Student: How can a small protein cover both charged and greasy ground? This site on XerD, an alphaproteobacterial tyrosine recombinase, sets arginines and lysine beside exposed hydrophobic side chains.

The target sequence is: MRQARVLTEPELKRLLAVVAQRKHAARDRFALILSHLAGLRVGEIAGLILRDVFETNGGVREQLRVRASIAKGGHERVVFMSERLRREIIRYREAIPDFTGRELDAPLLLTQKRTAFSPNTLCQLMGQLYRDAGLDGASSHSGRRWFITQLAHSGVSPKVIMTLAGHRNMTTTQRYIDVRDDMMRAAVELL

The starting 65-residue minibinder is: KKKKDDDDDDYYDEDDKKDDEEILKFFEELYKKGNKDEQFALKLILRYLFGQNIEIDGNGKFKLR

A model of the two together, with the target as the first chain:
């Protein structure tokens, strides 16, 4: 049974350069960025709306919410965003024609017909993007797998483990929650 | 692949489930090699990734709840 291919950093850079030549370059780039830097499933990416990423005033949210309605298993979760991911969101916002005129309920990523992608349609698009870059064996799972691999390694890095060790003397439930969130922010930021 | 409508959504759902199983196996391997702090961190990462509690079953496999 075949595992999703995980790209190297040079391969990801090449992929993004190839994607830059496409008709819908900003959208196609951003779909791949969400997969790699937020670790989202393709179905979750397809279901995102502007409100999930942007505040009413157009600013980038501090955290990305995966709503229960689009989450596998139906459980809402919060995704911490690295500074790298937040800069990519700003880049995408600047590429959206008439951003201020769009409803916050509108899809984050639009098909050529200006409708939301289905999970399958976005999966097929991502497969085509990888094929265009000559990355045989990569699929819509490759970005999420890249994110997961990087996150697992950063989460056991000396820097993050020292954060846990520094809180070893904590005795309250609130401190545990703070350590958990601090750890995950630090690990995600290293991506 | 199902033969009924040859619906691409059915293919996506099966492929996604297989990918989750591979991810869990990846973490099981890291978990076995890790010290206590690393094991704790890996469980937190799994809960973060799946938005669900993670349990270890009687066979030593991670299980989403």
């Amino acid at each position: 049974m075949r595992q999703a291919r995980v790209l190297t950093e040079p391969e990801l850079k090449r992929l993004l350069a190839v994607v830059a030549q496409r008709k819908h370059a900003a959208r196609d780039r951003f779909a791949l960025i969400l997969s790699h830097l937020a670790g989202l499933r393709v179905g979750e990416i397809a279901g995102l709306i502007l409100r999930d990423v942007f505040e009413t005033n157009g600013g980038v949210r501090e955290q990305l919410r995966v709503r229960a309605s689009i989450a596998k298993g139906g459980h809402e979760r919060v995704v911490f965003m690295s500074e790298r991911l937040r800069r990519e969101i700003i880049r995408y916002r600047e590429a959206i024609p008439d951003f201020t005129g769009r409803e916050l309920d509108a899809p984050l990523l639009l098909t050529q017909k200006r409708t939301a992608f289905s999970p399958n349609t976005l999966c097929q698009l991502m497969g085509q993007l990888y094929r265009d870059a000559g990355l045989d064996g990569a699929s819509s799972h490759s970005g999420r797998r890249w994110f997961i691999t990087q996150l697992a390694h950063s989460g056991v890095s000396p820097k993050v483990i020292m954060t846990l060790a520094g809180h070893r003397n904590m005795t309250t439930t609130q401190r545990y929650i703070d350590v958990r969130d601090d750890m995950m922010r630090a690990a995600v930021e290293l991506l | 692949k199902k033969k009924k409508d040859d619906d691409d959504d059915d293919y996506y759902d099966e492929d996604d489930k297989k990918d989750d199983e591979e991810i869990l196996k990846f973490f099981e391997e890291l978990y076995k090699k890790g010290n206590k702090d690393e094991q704790f961190a890996l469980k937190l990462i799994l809960r973060y990734l799946f938005g669900q509690n993670i349990e270890i079953d009687g066979n030593g496999k991670f299980k989403l709840r």

Tutor: It has an acidic loop and two helices to work with, and each mutation alters the binder's best version so far, the parent. All structures here are computed, and the binding outcomes are judged from those models rather than measured.

Student: The first trial combines D8H, E38I, F40L and I45L. On the target, D8 touches N120, E38 meets V156 and I161, F40 meets L164 and Y176, and I45 meets L151, M183 and M184. Does this help, hurt or make no difference?

Tutor: It hurts predicted binding badly, and no reliable pose emerges. Three mutations reshape the second helix's contact face, which may spoil its fit, but none can be singled out.

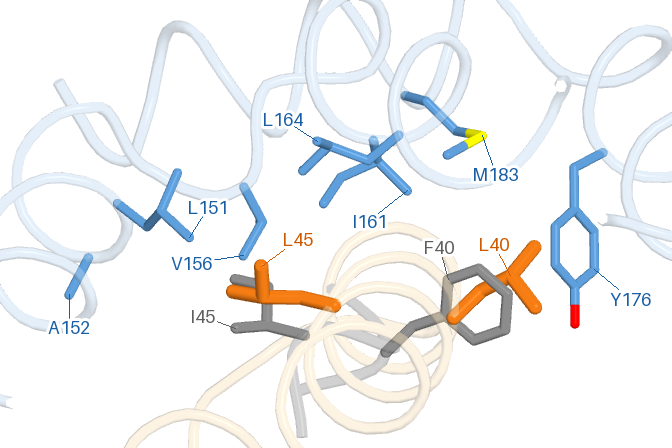
I45L and F40L near target L151, L164, Y176 and M183, with old side chains gray, new ones orange and target residues blue. Only one of the repeated predictions is pictured each time, with dashes for its possible hydrogen bonds; some don't hold up in repeat predictions, and the text doesn't count them.

Student: Tell me whether Y12N, E22P, F40L and Q52N affect binding. On the target, Y12 touches V42, P119 and the G43 backbone, E22 touches Q3 and R145, F40 meets L164 and Y176, and Q52 meets H75.

Tutor: They seem to: predicted binding weakens. N12, L40 and N52 hold no lasting contacts, and P22 keeps only target Q3. Shorter side chains probably lose reach, and proline may disturb the first helix.

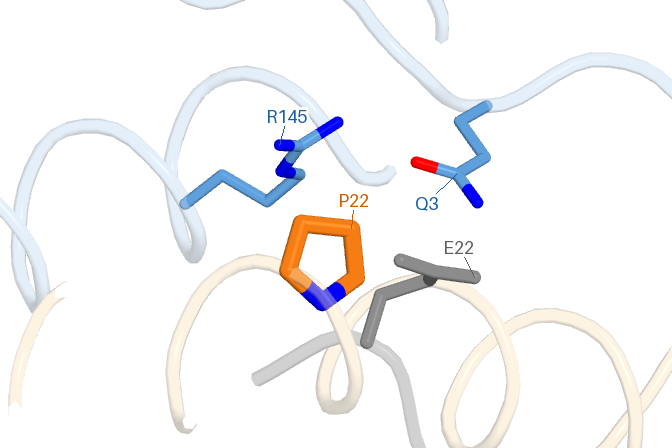
E22P beside target Q3 and R145.

Student: How does Y48M compare with the parent? Y48 lies against target V79, F80, F147, L151 and M184, and hydrogen-bonds to the F80 backbone.

Tutor: It probably underperforms. Of those partners, M48 keeps only F147 and M184. Methionine is hydrophobic, but this pocket seems to favor a broad ring with a hydroxyl that reaches the strand's backbone.

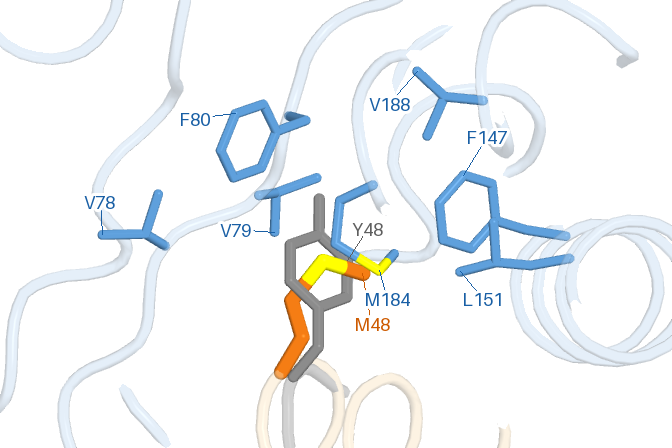
Y48M among target V79, F80, F147, L151 and M184.

Student: Rate D16E. D16, in the first helix, forms salt bridges with target R41 and K72.

Tutor: It helps in the prediction and becomes the parent. E16 keeps the R41 bridge and rests against K72 without bridging it, while binder D15 gains packing on target H141, and binder F26 on target I148. The extra methylene may let the helix settle better while preserving its charge.

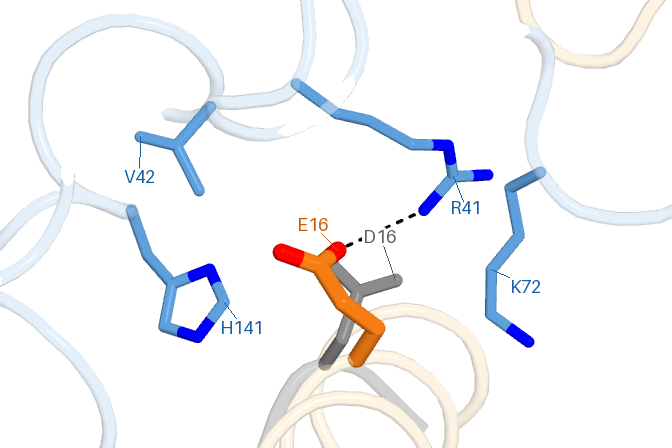
D16E near target R41, K72 and H141.

Student: Do E38P, L49N and Q52R change binding? On the target, E38 touches V156 and I161, L49 touches F147, I148 and L151, and Q52 hydrogen-bonds to H75.

Tutor: Apparently so: predicted binding falls sharply, with no dependable pose. A proline in a helix, a polar amide on a hydrophobic patch and an added positive charge are all plausible culprits.

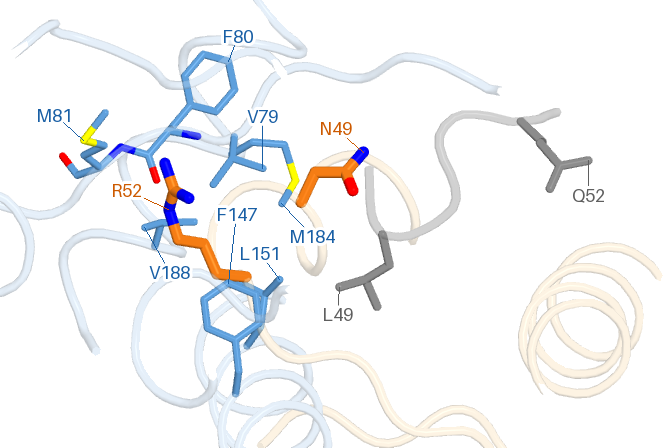
L49N and Q52R laid onto the parent's pose, near target F80, F147 and L151.

Student: Evaluate K1N. The binder's terminal lysine has no regular partner on the target.

Tutor: It probably matches the parent, which stays. N1 finds no partner either, as might be expected of a loose end.

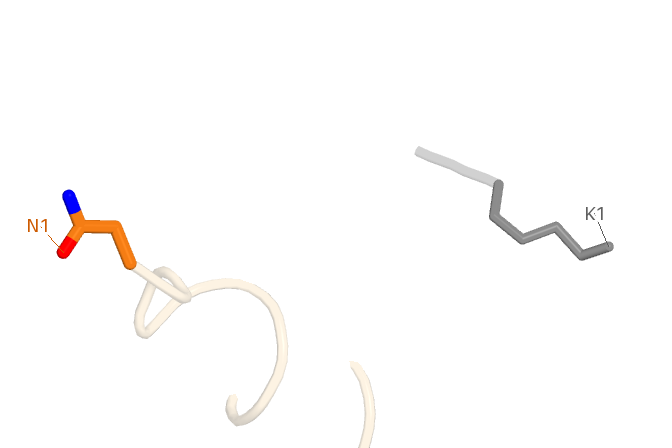
K1N, with the old binder laid onto the new pose and no target residue close enough to draw.

Student: How would you rate E16V, E22H, F26V and E38L? On the target, E16 bridges to R41, E22 bridges to R145, F26 covers I148, T149 and A152, and E38 meets V156 and I161.

Tutor: They hurt greatly in the prediction, leaving the pose uncertain. Removing two bridging acids and a ring could weaken both the charged and hydrophobic attachments, though their shares are unknown.

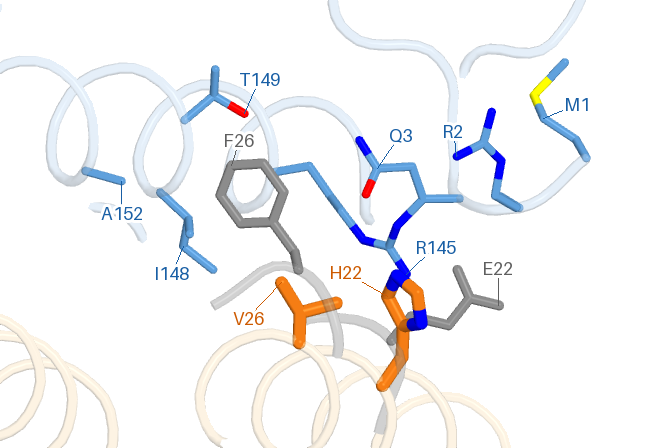
E22H and F26V near target Q3, R145, I148 and A152.

Student: Tell me whether K2L, F27Y, L42I and F50R matter. K2 has no stable contact. On the target, F27 meets I148 and A152, L42 meets V156, and F50 grazes R41, H75, R77 and R144.

Tutor: They seem to: modelled binding is far weaker, and no convincing complex forms. R50 would bring positive charge near three target arginines, while the other helix mutations could upset close packing. The trial cannot separate these explanations.

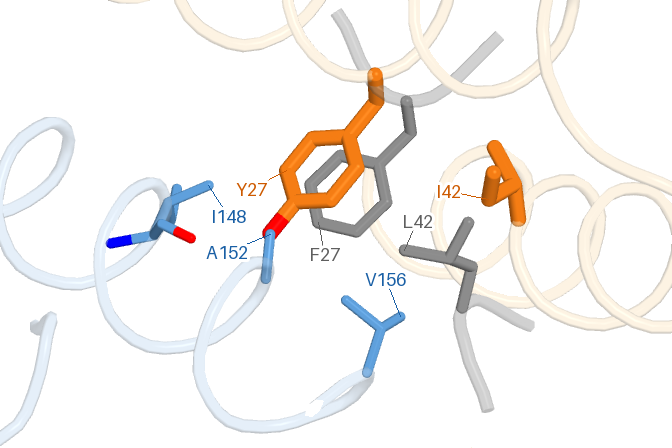
F27Y and L42I laid onto the parent's pose, near target I148, A152 and V156.

Student: Compare D8N, Y12A, L42F and L49G with the parent. On the target, D8 brushes N120, Y12 touches V42, P119 and G43, L42 meets V156, and L49 meets F147, I148 and L151.

Tutor: The variant probably falls far short, and its placement is unresolved. Alanine and glycine strip away packing surface, and phenylalanine may crowd position 42.

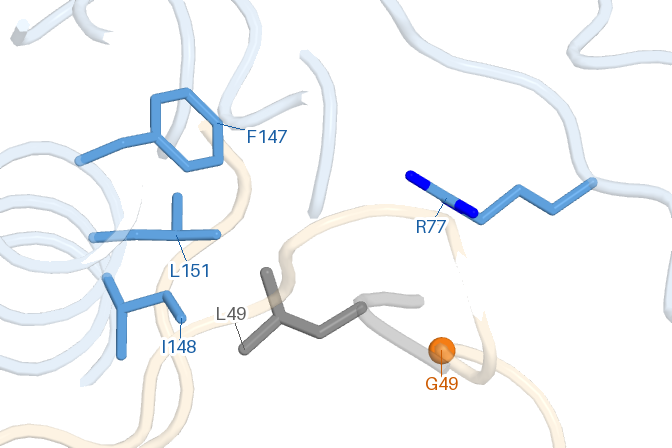
L49G laid onto the parent's pose, near target F147, I148 and L151.

Student: Rate L44A, R47F and L49I, all in the second helix. On the target, L44 touches R180 and M183, R47 sits close to R180, and L49 meets F147, I148 and L151.

Tutor: They help predicted binding, and all three carry forward. A44 and F47 both rest against target R180, while I49 touches target I148 and makes a backbone hydrogen bond to R144. Replacing a like charge with a ring that can lie along arginine plausibly relieves repulsion, but the gain belongs to the group.

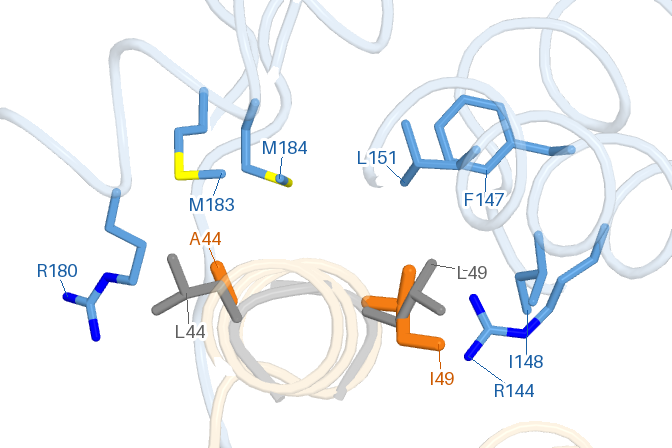
L49I and L44A near target R144, I148, R180 and M183.

Student: Do E38Q, F40M and A41T affect binding? On the target, E38 touches V156, F40 now spans L164, Y176, V179 and M183, and A41 lightly brushes the surface around G155.

Tutor: They appear to weaken it in the model. Q38 keeps target V156 and T41 meets G155, but M40 retains only L164. Losing the ring's broad coverage is a reasonable explanation, although it isn't isolated.

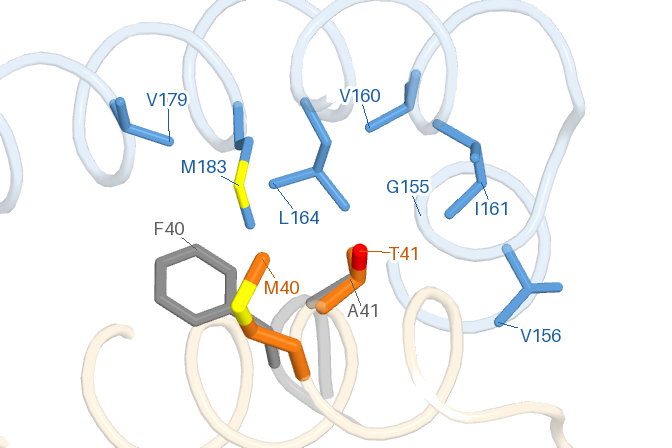
A41T and F40M near target G155, L164, V179 and M183.

Student: Evaluate Y12W, K18L and Y48L. On the target, Y12 touches V42 and P119, K18 touches M1, and Y48 fills its pocket, now including V188.

Tutor: They probably underperform the parent by a wide margin, yielding no trustworthy pose. Leucine, like methionine, lacks the ring and hydroxyl of Y48, though the other mutations may contribute.

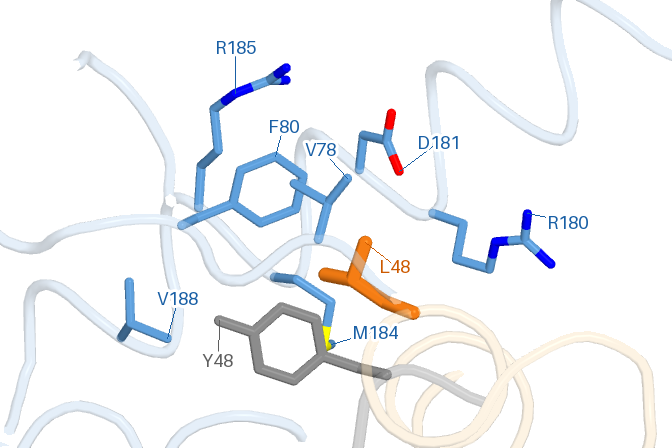
Y48L laid onto the parent's pose, near target F80, M184 and V188.

Student: Does D37L help or hurt? D37, early in the second helix, lies against target I161 and L164.

Tutor: It hurts predicted binding. L37 touches target I161 and A165, while binder F40 loses target M183 and binder Y48 loses target V188. Leucine looks suited to these neighbors, but may shift the helix. Aspartate can also stabilize a helix's beginning.

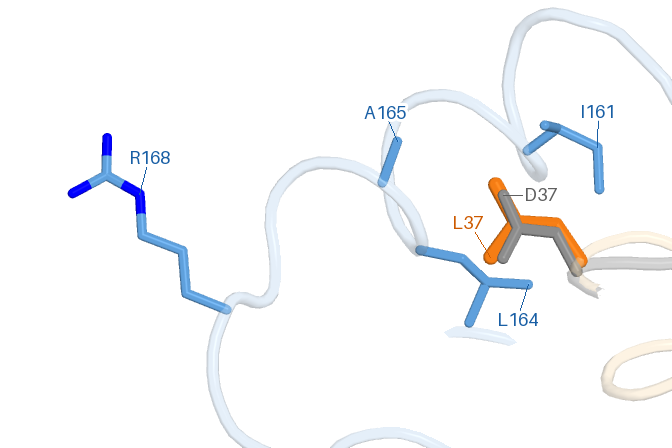
D37L near target I161, L164, A165 and R168.

Student: Tell me whether K1N, D13Y, K17D and D19F affect binding. K1 and D13 have no regular partners. On the target, K17 grazes K72, while D19 touches H141 and bridges to R145.

Tutor: They seem to: predicted binding improves, and this becomes the parent. D17 bridges to target K72, and F19 spreads across target H141, R144, R145 and I148. Y13 only skims target N120, and N1 stays free. Binder E14 also gains hydrogen bonds to target S139, S140 and H141. Charge matching and ring packing may outweigh the lost bridge, but neither is tested alone.

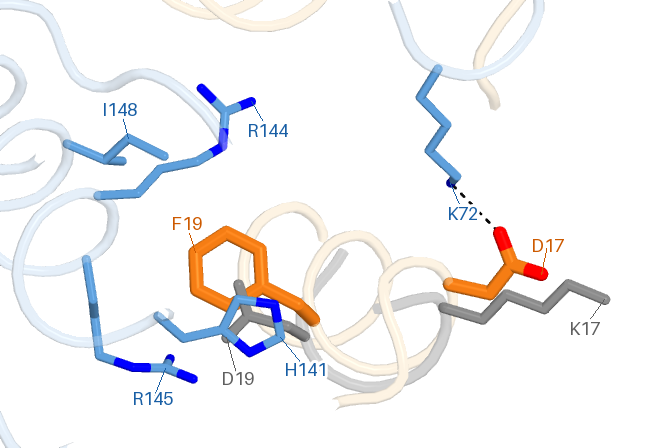
D19F and K17D near target K72, H141, R144, R145 and I148.

Student: How does Y31W compare? Y31, in the first helix, makes no persistent target contact.

Tutor: It probably performs about the same, so the parent stays. W31 is likewise unengaged, and two hydrogen bonds lost elsewhere carry no evident cost.

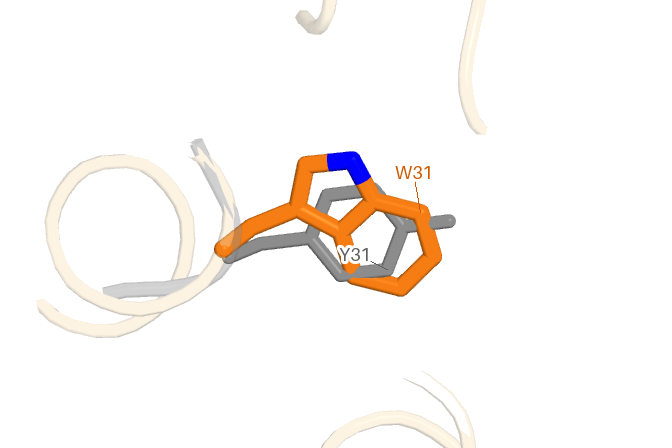
Y31W, with no target residue close enough to draw.

Student: Rate L42G. L42 rests against target V156.

Tutor: It hurts predicted binding severely. G42 loses that contact, and glycine may also loosen the helix and its internal packing. The groups containing isoleucine or phenylalanine here fared poorly too, so leucine's shape may matter.

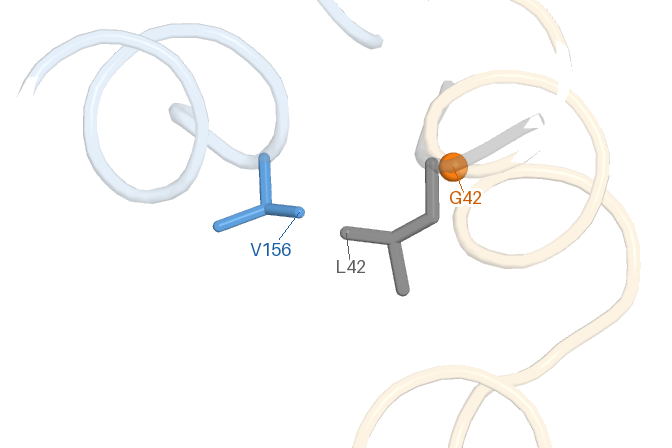
L42G beside target V156.

Student: Which design is best overall, and what does this target want?

Tutor: The best carries K1N, D13Y, D16E, K17D, D19F, L44A, R47F and L49I. It is predicted to bind far better than the start, with a confidently modelled interface.

Its sequence is: NKKKDDDDDDYYYEDEDKFDEEILKFFEELYKKGNKDEQFALKAILFYIFGQNIEIDGNGKFKLR

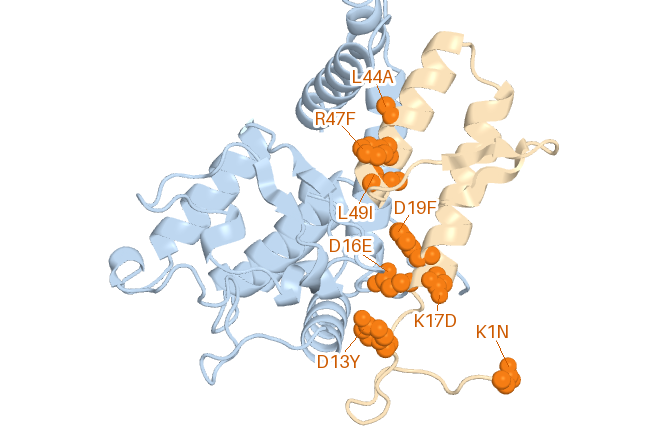
The final complex, with the target pale blue, the binder pale orange and side chains differing from the start as orange spheres.

Tutor: The predictions favor acids at binder positions 16, 17, 20 and 22, facing target R41, K72 and R145, with E14 hydrogen-bonding nearby. They also accommodate rings along arginines: F19 by target R144 and R145, and F47 by target R180, beside a small A44.

On the hydrophobic surface, they favor tyrosine at 48 for the target's F80 pocket, leucine at 42 against target V156, and aspartate over leucine at 37. Single mutations support those three choices. With less direct evidence, they favor phenylalanine at 26, 27 and 40 and isoleucine at 45 and 49, while positions 1 and 31 appear tolerant.

The modelled outcomes argue against shrinking the hydrophobic anchors, putting glycine or proline in the contact helices, placing positive charge beside the target's basic residues, or assuming that a greasier side chain always fits better.